# Reshaping a minibinder against the methyltransferase RsmD

The target was RsmD from Verrucomicrobiales, the methyltransferase that modifies guanine 966 of 16S ribosomal RNA. The site lay where a short helical stretch meets neighbouring strands and loops, and the binder was a helical protein of 67 residues. All structures and binding outcomes here were computed, and none was measured.

Target sequence, possibly one domain of the protein: MRIIAGTHRGTRLKEPAEVTRPTSDRVREAIFNVLRHVVPEARVLDLFAGTGALGLEALSRGARSCHFVEREAQALRCLHDNLRHTGFSTAKVIADDALAYLARVGEEAQYDLILADPPYYRDGAPDLASPLWEKPLPLAAGGIVMVEVEAERETPEDPPFLTLVKRKNYGKTTVLYFEAKSSS

Starting binder: MKTLEDLQEGADAIFARHAASFSMEQRRGFFRLFIRMERAFEDKKAAGEDSNAIYRSLLPHFREFPQ

Folding the sequences together gives this model.
Amino acid sequence: MRIIAGTHRGTRLKEPAEVTRPTSDRVREAIFNVLRHVVPEARVLDLFAGTGALGLEALSRGARSCHFVEREAQALRCLHDNLRHTGFSTAKVIADDALAYLARVGEEAQYDLILADPPYYRDGAPDLASPLWEKPLPLAAGGIVMVEVEAERETPEDPPFLTLVKRKNYGKTTVLYFEAKSSS
Amino acid sequence: MKTLEDLQEGADAIFARHAASFSMEQRRGFFRLFIRMERAFEDKKAAGEDSNAIYRSLLPHFREFPQ
């Protein structure tokens, strides 16, 4: 996979030794086309960072900063290598569980844009997507959340803290775009 | 014949002219406007309106932002 646009366009990103599908490049391009007006100068959270593809794309397109949350050792090694190779000075790695991190930082507004590609819900696996629209997030007023979910996922109609502003299907993936609700 | 892509390109050019002076709140406002105008274009086109007329009616909203 590679950075698609911005100051580091064309930079290849390291991936775990296991096969990773390149189809995410097309979805990532579509996502950042939607978000192109809010990414420059934004404080970004890449909540399920993996190799950092989402957050690194945001930084390349002019985000002010990006915090990357990842817990898996193999993914963290790739993420650190990718950050070293690209040299973004405003990147920070948070080696933690995504939901544990959100619980620890609370509701204090820290981010203009949250990017989340949680693992798809499976039998016996926890639902890591629903808390993102059922619980408060550390978003600035009017802050934006993008969530990738499985296409068959029942999407929220009127979640308590977010307004759904766009939904786009890309085969097996659905991308949801939310805006933080007004506190007043 | 104007398309949704033409509207998007027009909005992008306006954004680029003003982006350095926009606060983050204004950038988010522009994003909301952008999403609303895309939906308006698609809805009007589906209703059978002429795409050049749609373009002429919607593009000024971007020029008037943040008003």
């Amino acid at each position: 996979m590679r950075i698609i646009a911005g100051t580091h366009r064309g930079t290849r990103l390291k991936e775990p030794a296991e096969v990773t599908r390149p189809t995410s490049d097309r979805v990532r391009e579509a996502i950042f086309n939607v978000l192109r007006h809010v990414v420059p100068e934004a404080r970004v959270l890449d909540l399920f960072a993996g190799t950092g593809a989402l957050g690194l794309e945001a930084l390349s397109r002019g985000a002010r900063s990006c915090h990357f949350v990842e817990r898996e050792a193999q993914a963290l090694r790739c993420l650190h290598d990718n950050l070293r190779h690209t040299g973004f000075s405003t990147a920070k790695v948070i080696a933690d569980d995504a939901l544990a991190y959100l619980a620890r930082v609370g509701e204090e507004a820290q981010y203009d844009l949250i990017l989340a590609d949680p693992p798809y819900y499976r039998d016996g696996a926890p639902d890591l997507a629903s808390p993102l629209w059922e619980k408060p997030l550390p978003l600035a007023a009017g802050g934006i959340v993008m969530v990738e979910v499985e296409a068959e996922r029942e999407t929220p109609e009127d979640p308590p803290f977010l307004t759904l502003v766009k939904r786009k299907n890309y085969g097996k993936t659905t991308v949801l775009y939310f805006e933080a609700k007004s506190s007043s | 014949m104007k398309t949704l892509e033409d509207l998007q390109e027009g909005a992008d050019a306006i954004f680029a002219r003003h982006a350095a002076s926009f606060s983050m709140e204004q950038r988010r406002g522009f994003f909301r406007l952008f999403i609303r105008m895309e939906r308006a274009f698609e809805d009007k086109k589906a209703a059978g309106e002429d795409s050049n007329a749609i373009y002429r009616s919607l593009l000024p909203h971007f020029r008037e932002f943040p008003q």

In the starting model, the binder's first helix brought Asp12 to target Arg36 and His37, and Phe15 to that same histidine. Its second helix supplied the rest. Met24, Arg27 and Arg28 faced the loops around target Pro40, Asp112 and Gly142, while Phe30 and Phe34 leaned on target His37. Binder Phe31 sat among target Val34, Leu35, Val38, Ile144 and Val165, and binder Arg32 and Glu38 formed salt bridges with target Glu179 and Lys166, respectively. Every mutation below was made in the binder.

## Arg27 to Leu

With leucine in place of Arg27, the binder was predicted to be a much looser partner than the starting design. The arginine had donated a hydrogen bond to the backbone of target Pro40. Leucine cannot do that, and it only grazed target His37 and Pro40, while binder Met24 lost touch with target Ala42. The hydrogen bond probably helped hold this end of the helix down. The starting design was kept.

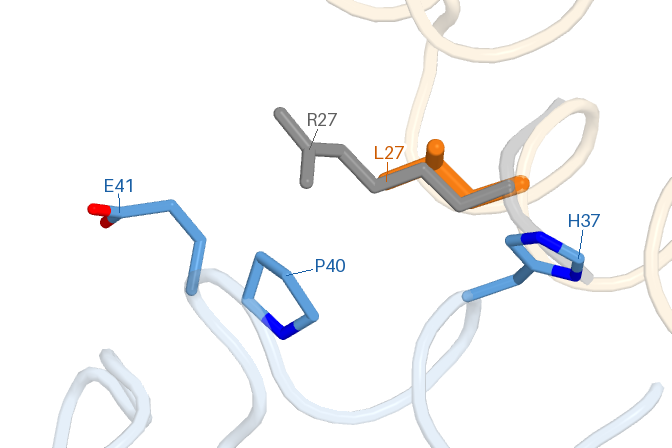
Leucine in place of Arg27 near target His37, Pro40 and Glu41, with the old side chain in gray, the new one in orange and target residues in blue. These views use one predicted model apiece and draw its polar contacts as dashes; the text counts only contacts that most of the models share.

## Phe15 to Val, Arg28 to Tyr

Introducing valine in place of Phe15 and tyrosine in place of Arg28 increased the predicted affinity. Valine gave up the contact with target His37. Tyrosine traded the salt bridge with target Asp112 for a hydrogen bond and lay against target Gly142 and Gly143, where the lack of side chains can let a flat ring approach the backbone. Binder Arg27 also gained a hydrogen bond to the backbone of target His37. Neither mutation was tested alone, but together they gave the best design so far.

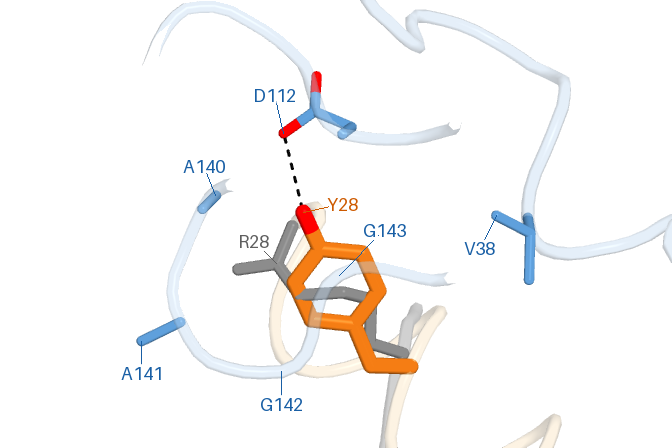
Tyrosine in place of Arg28, with target Asp112, Ala141, Gly142 and Gly143.

## Phe31 to Trp, Arg32 to Leu, Glu38 to Trp

The variant with tryptophan in place of Phe31, leucine in place of Arg32 and tryptophan in place of Glu38 ranked far below the best design so far for predicted binding. It could not be placed reliably on the target. The mutations removed the charges that had paired with target Glu179 and Lys166 and enlarged the ring in the hydrophobic patch, and any of these might have been responsible.

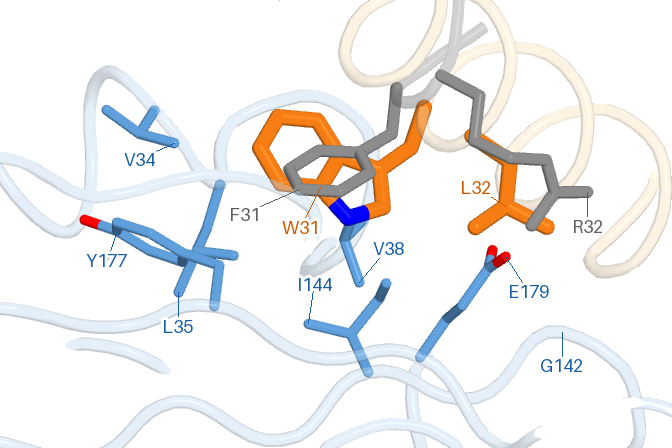
Tryptophan in place of Phe31 and leucine in place of Arg32, with target Val34, Val38, Ile144 and Glu179.

## Arg27 to His, Phe31 to Leu, Arg32 to His

With histidine in place of Arg27, leucine in place of Phe31 and histidine in place of Arg32, the modelled binding was far worse. No trustworthy arrangement emerged. Histidine is shorter than arginine and mostly neutral, so it was probably a poor substitute at the target's His37 and Pro40 backbone or at its Glu179. Leucine may also have underfilled the hydrophobic patch.

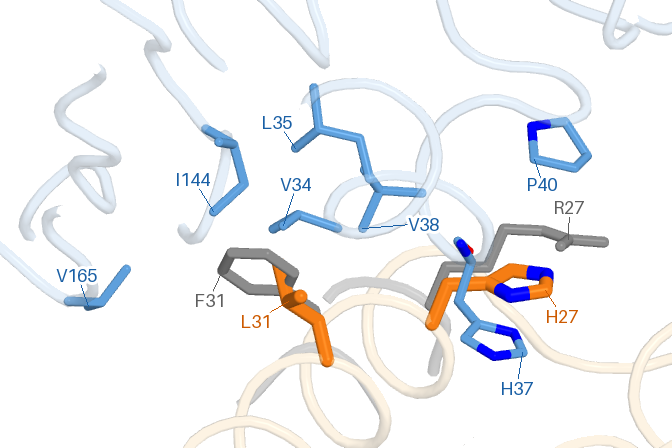
Leucine in place of Phe31 and histidine in place of Arg27, with target Val34, His37, Val38, Pro40 and Ile144.

## Tyr28 to Ala, Phe34 to Tyr, Glu38 to Asp

Predicted binding with alanine in place of Tyr28, tyrosine in place of Phe34 and aspartate in place of Glu38 trailed far behind the best design so far. The binder's position was uncertain. Alanine removed the ring covering the target's glycines, and aspartate shortened the reach toward target Lys166. Phe34 had only brushed target Arg36, and the effect of adding a hydroxyl could not be separated out.

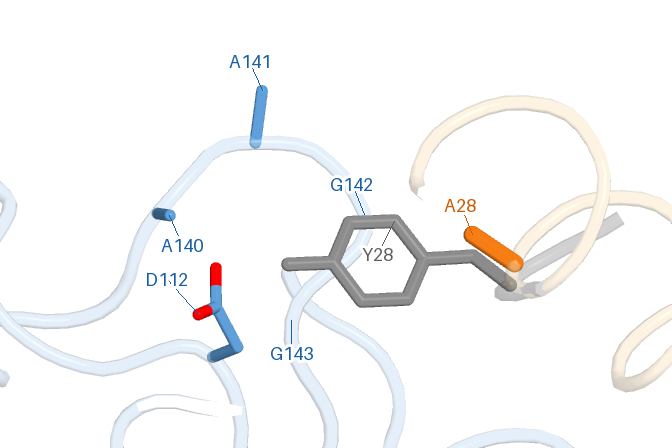
Alanine in place of Tyr28, with target Asp112, Gly142 and Gly143.

## Arg27 to Ile, Tyr28 to Arg, Asn52 to Asp

Isoleucine in place of Arg27, arginine in place of Tyr28 and aspartate in place of Asn52 produced much looser computed binding. Isoleucine lost the backbone hydrogen bonds to target His37 and Pro40. Arg28 picked up the Pro40 backbone and bridged to target Asp112, but left the glycines, and binder Met24 slipped off target Ala42 and Asp112. Position 52, in the third helix, had no lasting contact either way.

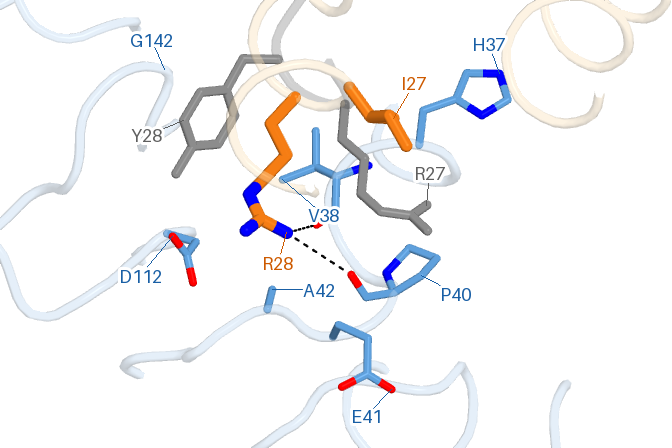
Arginine in place of Tyr28 and isoleucine in place of Arg27, with target His37, Pro40, Asp112 and Gly142.

## Met24 to Val, Tyr28 to Ser, Glu38 to Pro

Given valine in place of Met24, serine in place of Tyr28 and proline in place of Glu38, the binder was expected to be a far looser partner. The model offered no dependable complex. Both side chains around target Asp112 had shrunk, and proline, besides removing the salt bridge to target Lys166, may have distorted the second helix.

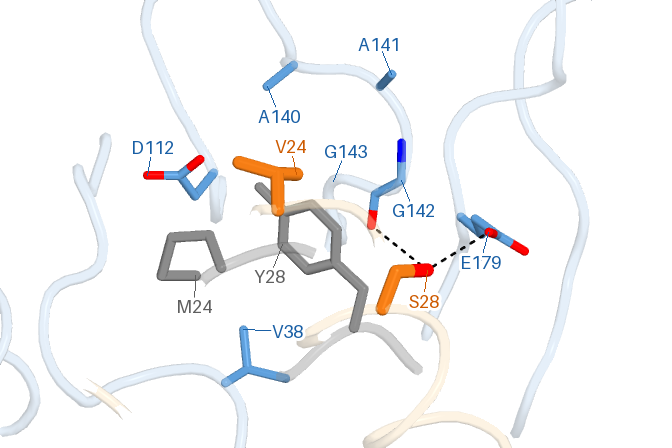
Valine in place of Met24 and serine in place of Tyr28, with target Asp112, Ala141 and Gly142.

## Met24 to Gln, Arg27 to Tyr, Glu38 to Phe

Introducing glutamine in place of Met24, tyrosine in place of Arg27 and phenylalanine in place of Glu38 sharply decreased the predicted affinity. Again the docking was too uncertain to read. A nonpolar contact with target Glu41 and Ala42, the arginine's backbone hydrogen bonds and the pairing with target Lys166 had all been put at risk together.

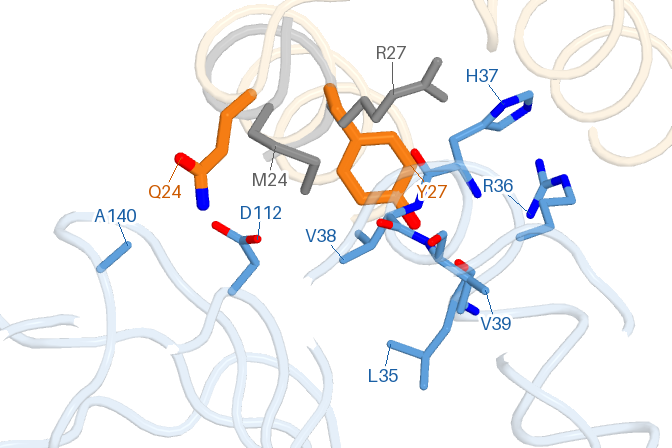
Glutamine in place of Met24 and tyrosine in place of Arg27, laid onto the earlier design's pose, with target His37, Val38 and Asp112.

## Met24 to Asn, Arg32 to Lys

Against the best design so far, the variant with asparagine in place of Met24 and lysine in place of Arg32 ranked far lower for predicted binding. Lysine preserved the salt bridge to target Glu179, though with less close contact. Asparagine hydrogen-bonded to target Asp112 but left target Glu41 and Ala42, and binder Arg27 lost its bond to target His37. The new polar contact apparently did not make up for these losses.

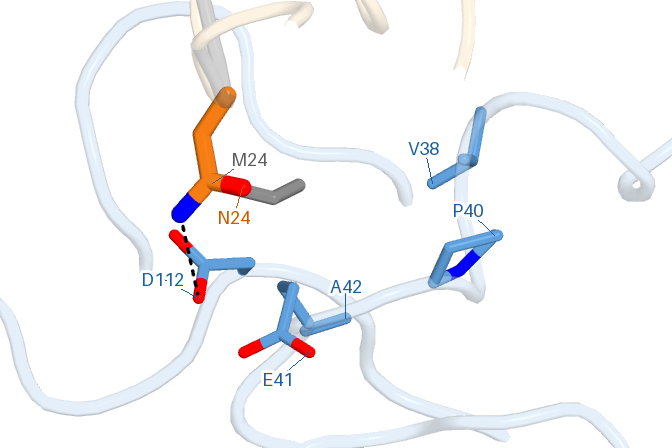
Asparagine in place of Met24, with target Glu41, Ala42 and Asp112.

## Arg27 to Ile

With isoleucine in place of Arg27 as the only mutation, the binder was predicted to bind far worse. The hydrogen bonds to target His37 and Pro40 vanished and the binder shifted, pulling its Met24 off target Glu41 and Ala42 and its Phe31 off target Val165. In this design, the arginine seemed to fix the helix's position.

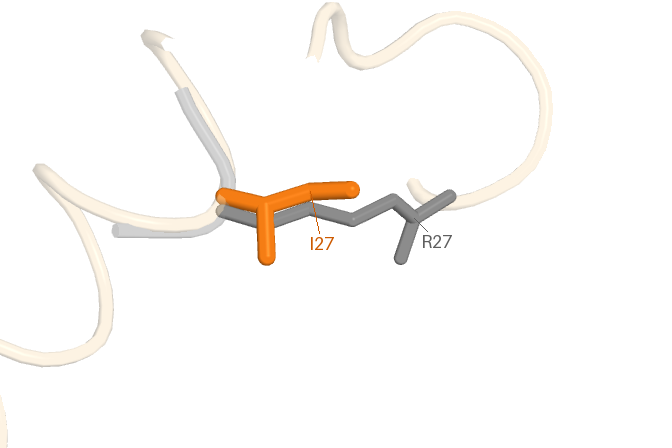
Isoleucine in place of Arg27, with the old binder laid onto the new pose and no target residue near enough to draw.

## Met24 to Glu, Tyr28 to Arg

Modelled binding with glutamate in place of Met24 and arginine in place of Tyr28 fell far short of the best design so far. Glutamate found a salt bridge with target Arg64, and arginine one with target Asp112. However, the glutamate also sat near the like charge of Asp112, the contact with the target's glycines was gone, and binder Arg27 lost its backbone hydrogen bonds. Repulsion and poorer fit may have outweighed the new ion pairs.

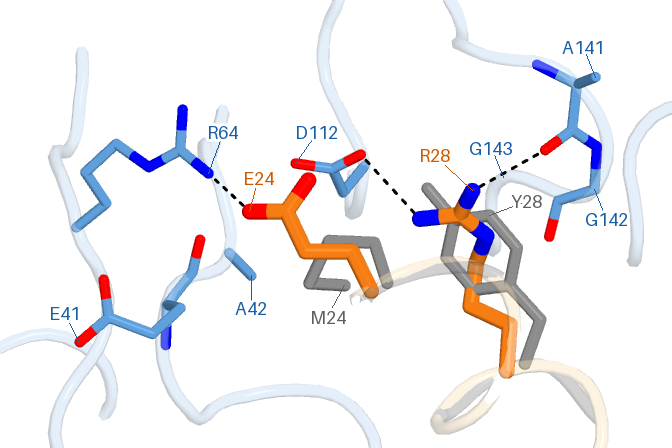
Arginine in place of Tyr28 and glutamate in place of Met24, with target Glu41, Arg64, Asp112 and Ala141.

## Met24 to Trp

Tryptophan in place of Met24 produced much looser predicted binding. The ring still rested against target Glu41 and Ala42 but missed target Asp112, which methionine had reached. That modest difference hardly explained so large a drop. The design carrying Val15 and Tyr28 remained the best so far.

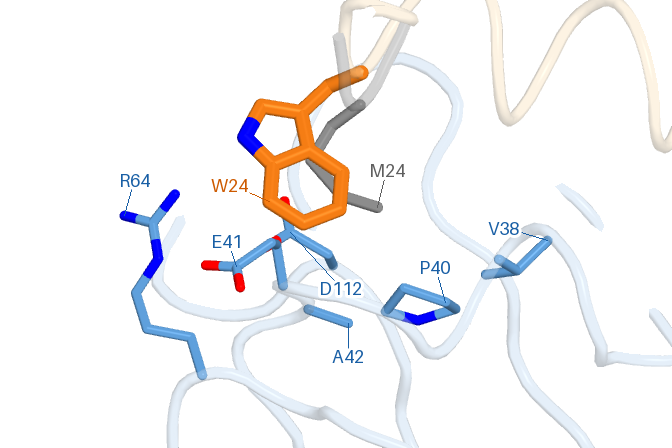
Tryptophan in place of Met24, with target Glu41, Ala42, Arg64 and Asp112.

## Val15 to Phe, Met24 to Trp, Arg39 to Glu

With phenylalanine in place of Val15, tryptophan in place of Met24 and glutamate in place of Arg39, the binder became a tighter predicted partner. Phe15 recovered its contact with target His37, and this time Trp24 reached target Asp112 as well as Glu41 and Ala42. Binder Tyr28 hydrogen-bonded to the Asp112 backbone and met target Ile144. Glu39 only skimmed target Val165 and Lys166, although an acid should suit that lysine better than arginine had.

Since tryptophan alone had fared badly, the gain evidently needed one or both of the other mutations. All three were carried forward.

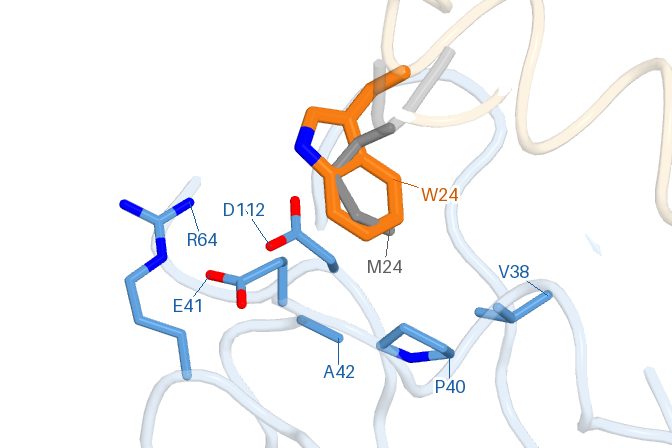
Tryptophan in place of Met24 in the triple variant, with target Glu41, Ala42 and Asp112.

## Arg27 to Tyr

Introducing tyrosine in place of Arg27 decreased the predicted affinity. The backbone hydrogen bonds to target His37 and Pro40 disappeared, and the ring found no stable contact. Binder Trp24 moved from target Glu41, Ala42 and Asp112 over to Ala141 and Gly142, and binder Tyr28 gained a hydrogen bond to target Glu179. The bulky ring may have unsettled its neighbours, and the arginine was kept.

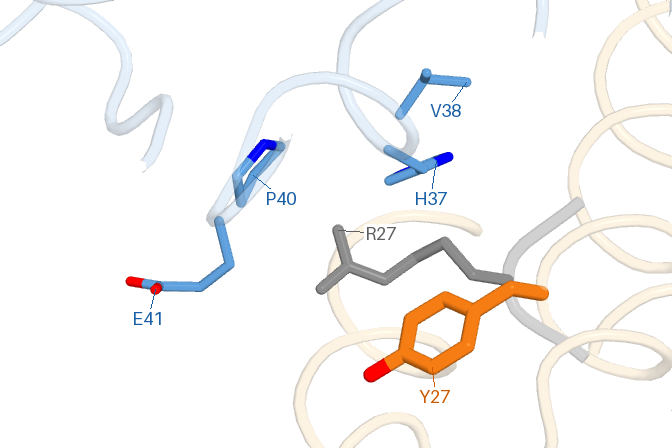
Tyrosine in place of Arg27, with target His37, Val38, Pro40 and Glu41.

## Arg27 to Ile alongside Trp24

The variant with isoleucine in place of Arg27 ranked above the best design so far for predicted binding, and replaced it. Isoleucine surrendered the same hydrogen bonds and only grazed target His37 and Val38, but Trp24 stayed seated and binder Ile35 gained contact with target Val165. This mutation had been very costly earlier. Perhaps Phe15, Trp24 and Glu39 now steadied the binder enough to spare the arginine, though the contacts did not fully explain the gain.

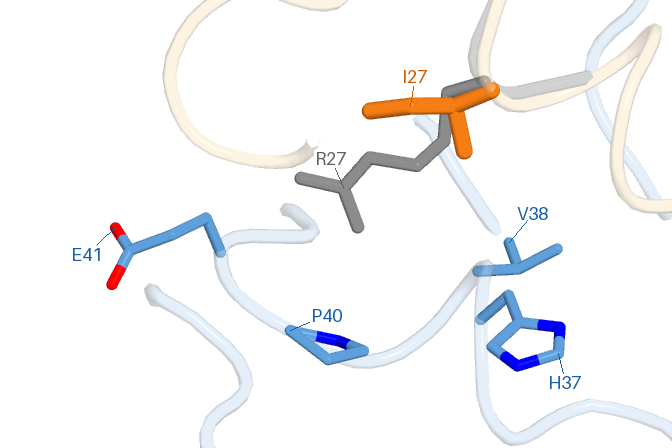
Isoleucine in place of Arg27, with target His37, Val38, Pro40 and Glu41.

## Asp12 to Ser, Glu38 to Leu

With serine in place of Asp12 and leucine in place of Glu38, the binder was expected to bind far worse. Its placement became unreliable. Asp12 had formed a salt bridge with target Arg36 and a hydrogen bond with target His37, whereas Glu38 no longer held a persistent contact. That made the lost aspartate the likelier cause, though it was not isolated.

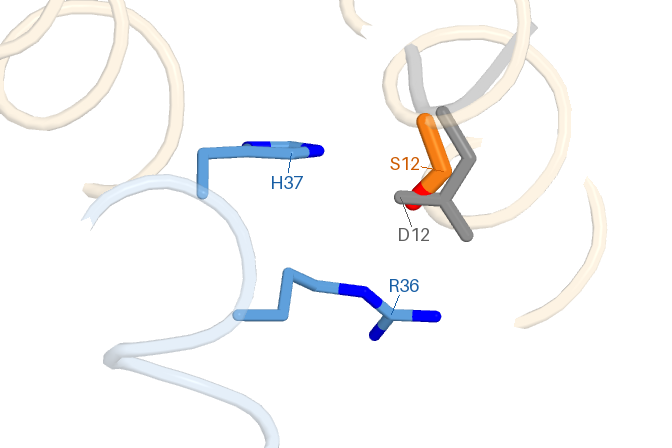
Serine in place of Asp12, laid onto the earlier design's pose, with target Arg36 and His37.

## Phe15 to His, Ile27 to Val

Computed binding with histidine in place of Phe15 and valine in place of Ile27 lagged far behind the best design so far. No convincing complex was found. Both positions bordered target His37, and a more polar ring together with a shorter side chain may have left too little nonpolar surface around it.

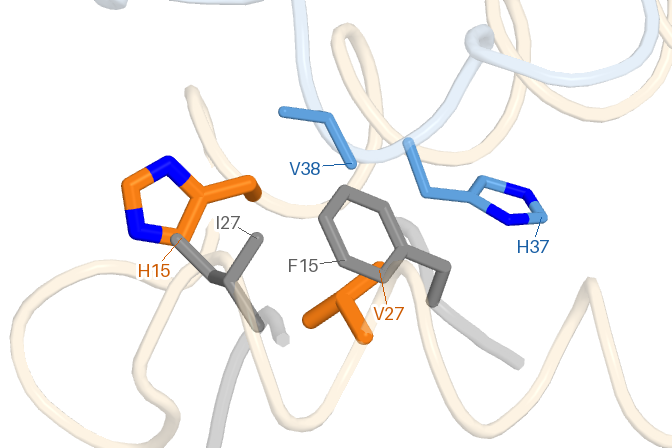
Histidine in place of Phe15 and valine in place of Ile27, laid onto the earlier design's pose, with target His37 and Val38.

## Ala11 to Leu, Arg32 to Lys, Phe34 to Met

Leucine in place of Ala11, lysine in place of Arg32 and methionine in place of Phe34 produced far looser predicted binding. Leucine lost the alanine's faint contact with target His37, and lysine kept the salt bridge to target Glu179. Methionine touched target His37 but no longer Arg36, which the phenyl ring had covered. New contacts appeared with target Val38 and Tyr177, so the size of the loss was not well explained.

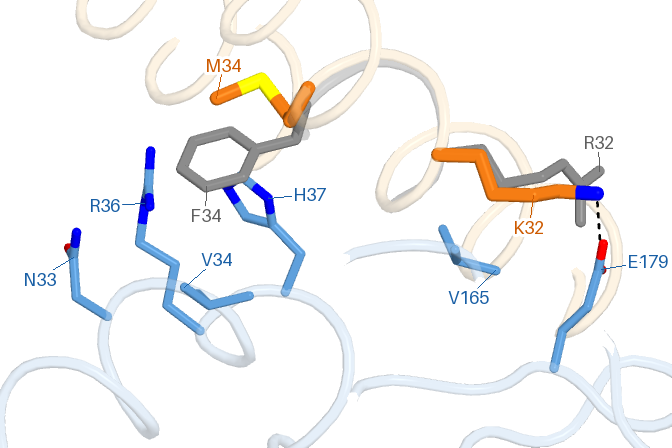
Methionine in place of Phe34 and lysine in place of Arg32, with target Arg36, His37 and Glu179.

## What the target wants from a binder

The best design overall differed from the start at Trp24, Ile27, Tyr28 and Glu39, with Phe15 restored. It was predicted to bind far better than the starting design, with a confidently modelled interface.

Final binder: MKTLEDLQEGADAIFARHAASFSWEQIYGFFRLFIRMEEAFEDKKAAGEDSNAIYRSLLPHFREFPQ

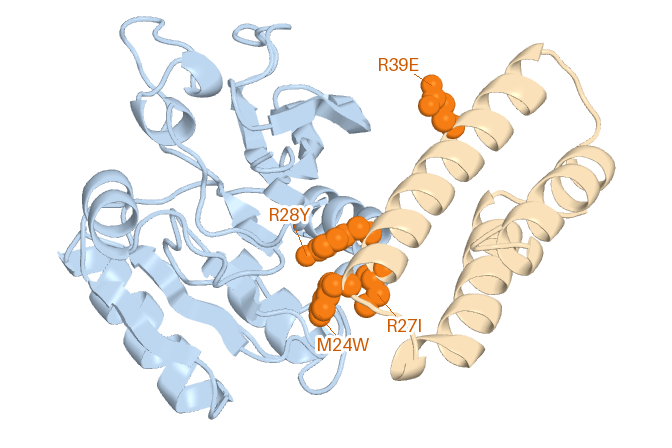
The final complex, with the target in pale blue, the binder in pale orange and the side chains that differ from the start as orange spheres.

The predictions favored an aromatic face with charged residues at its edges. Binder Phe31 occupied the hydrophobic patch of target Val34, Leu35, Val38 and Ile144, with binder Ile35 alongside on target Val165 and Lys166. Binder Phe15, Phe30 and Phe34 surrounded target His37, and Tyr28 covered the target's glycines while hydrogen-bonding to its Asp112. An acid at binder position 12 met target Arg36, and arginine at 32 met target Glu179. Lysine kept that bridge but appeared only in poorer variants.

Binder positions 24 and 27 depended on their surroundings. Tryptophan at 24 was favored only together with Phe15 and Glu39, and isoleucine at 27 only once all three were present. Before that, the predictions favored arginine bonded to the target's backbone. They argued against tyrosine at 27 and, from combined mutations only, against small or polar residues at 24, shrinking Tyr28, replacing Phe31 or Phe34, and removing the charge at 12 or 32.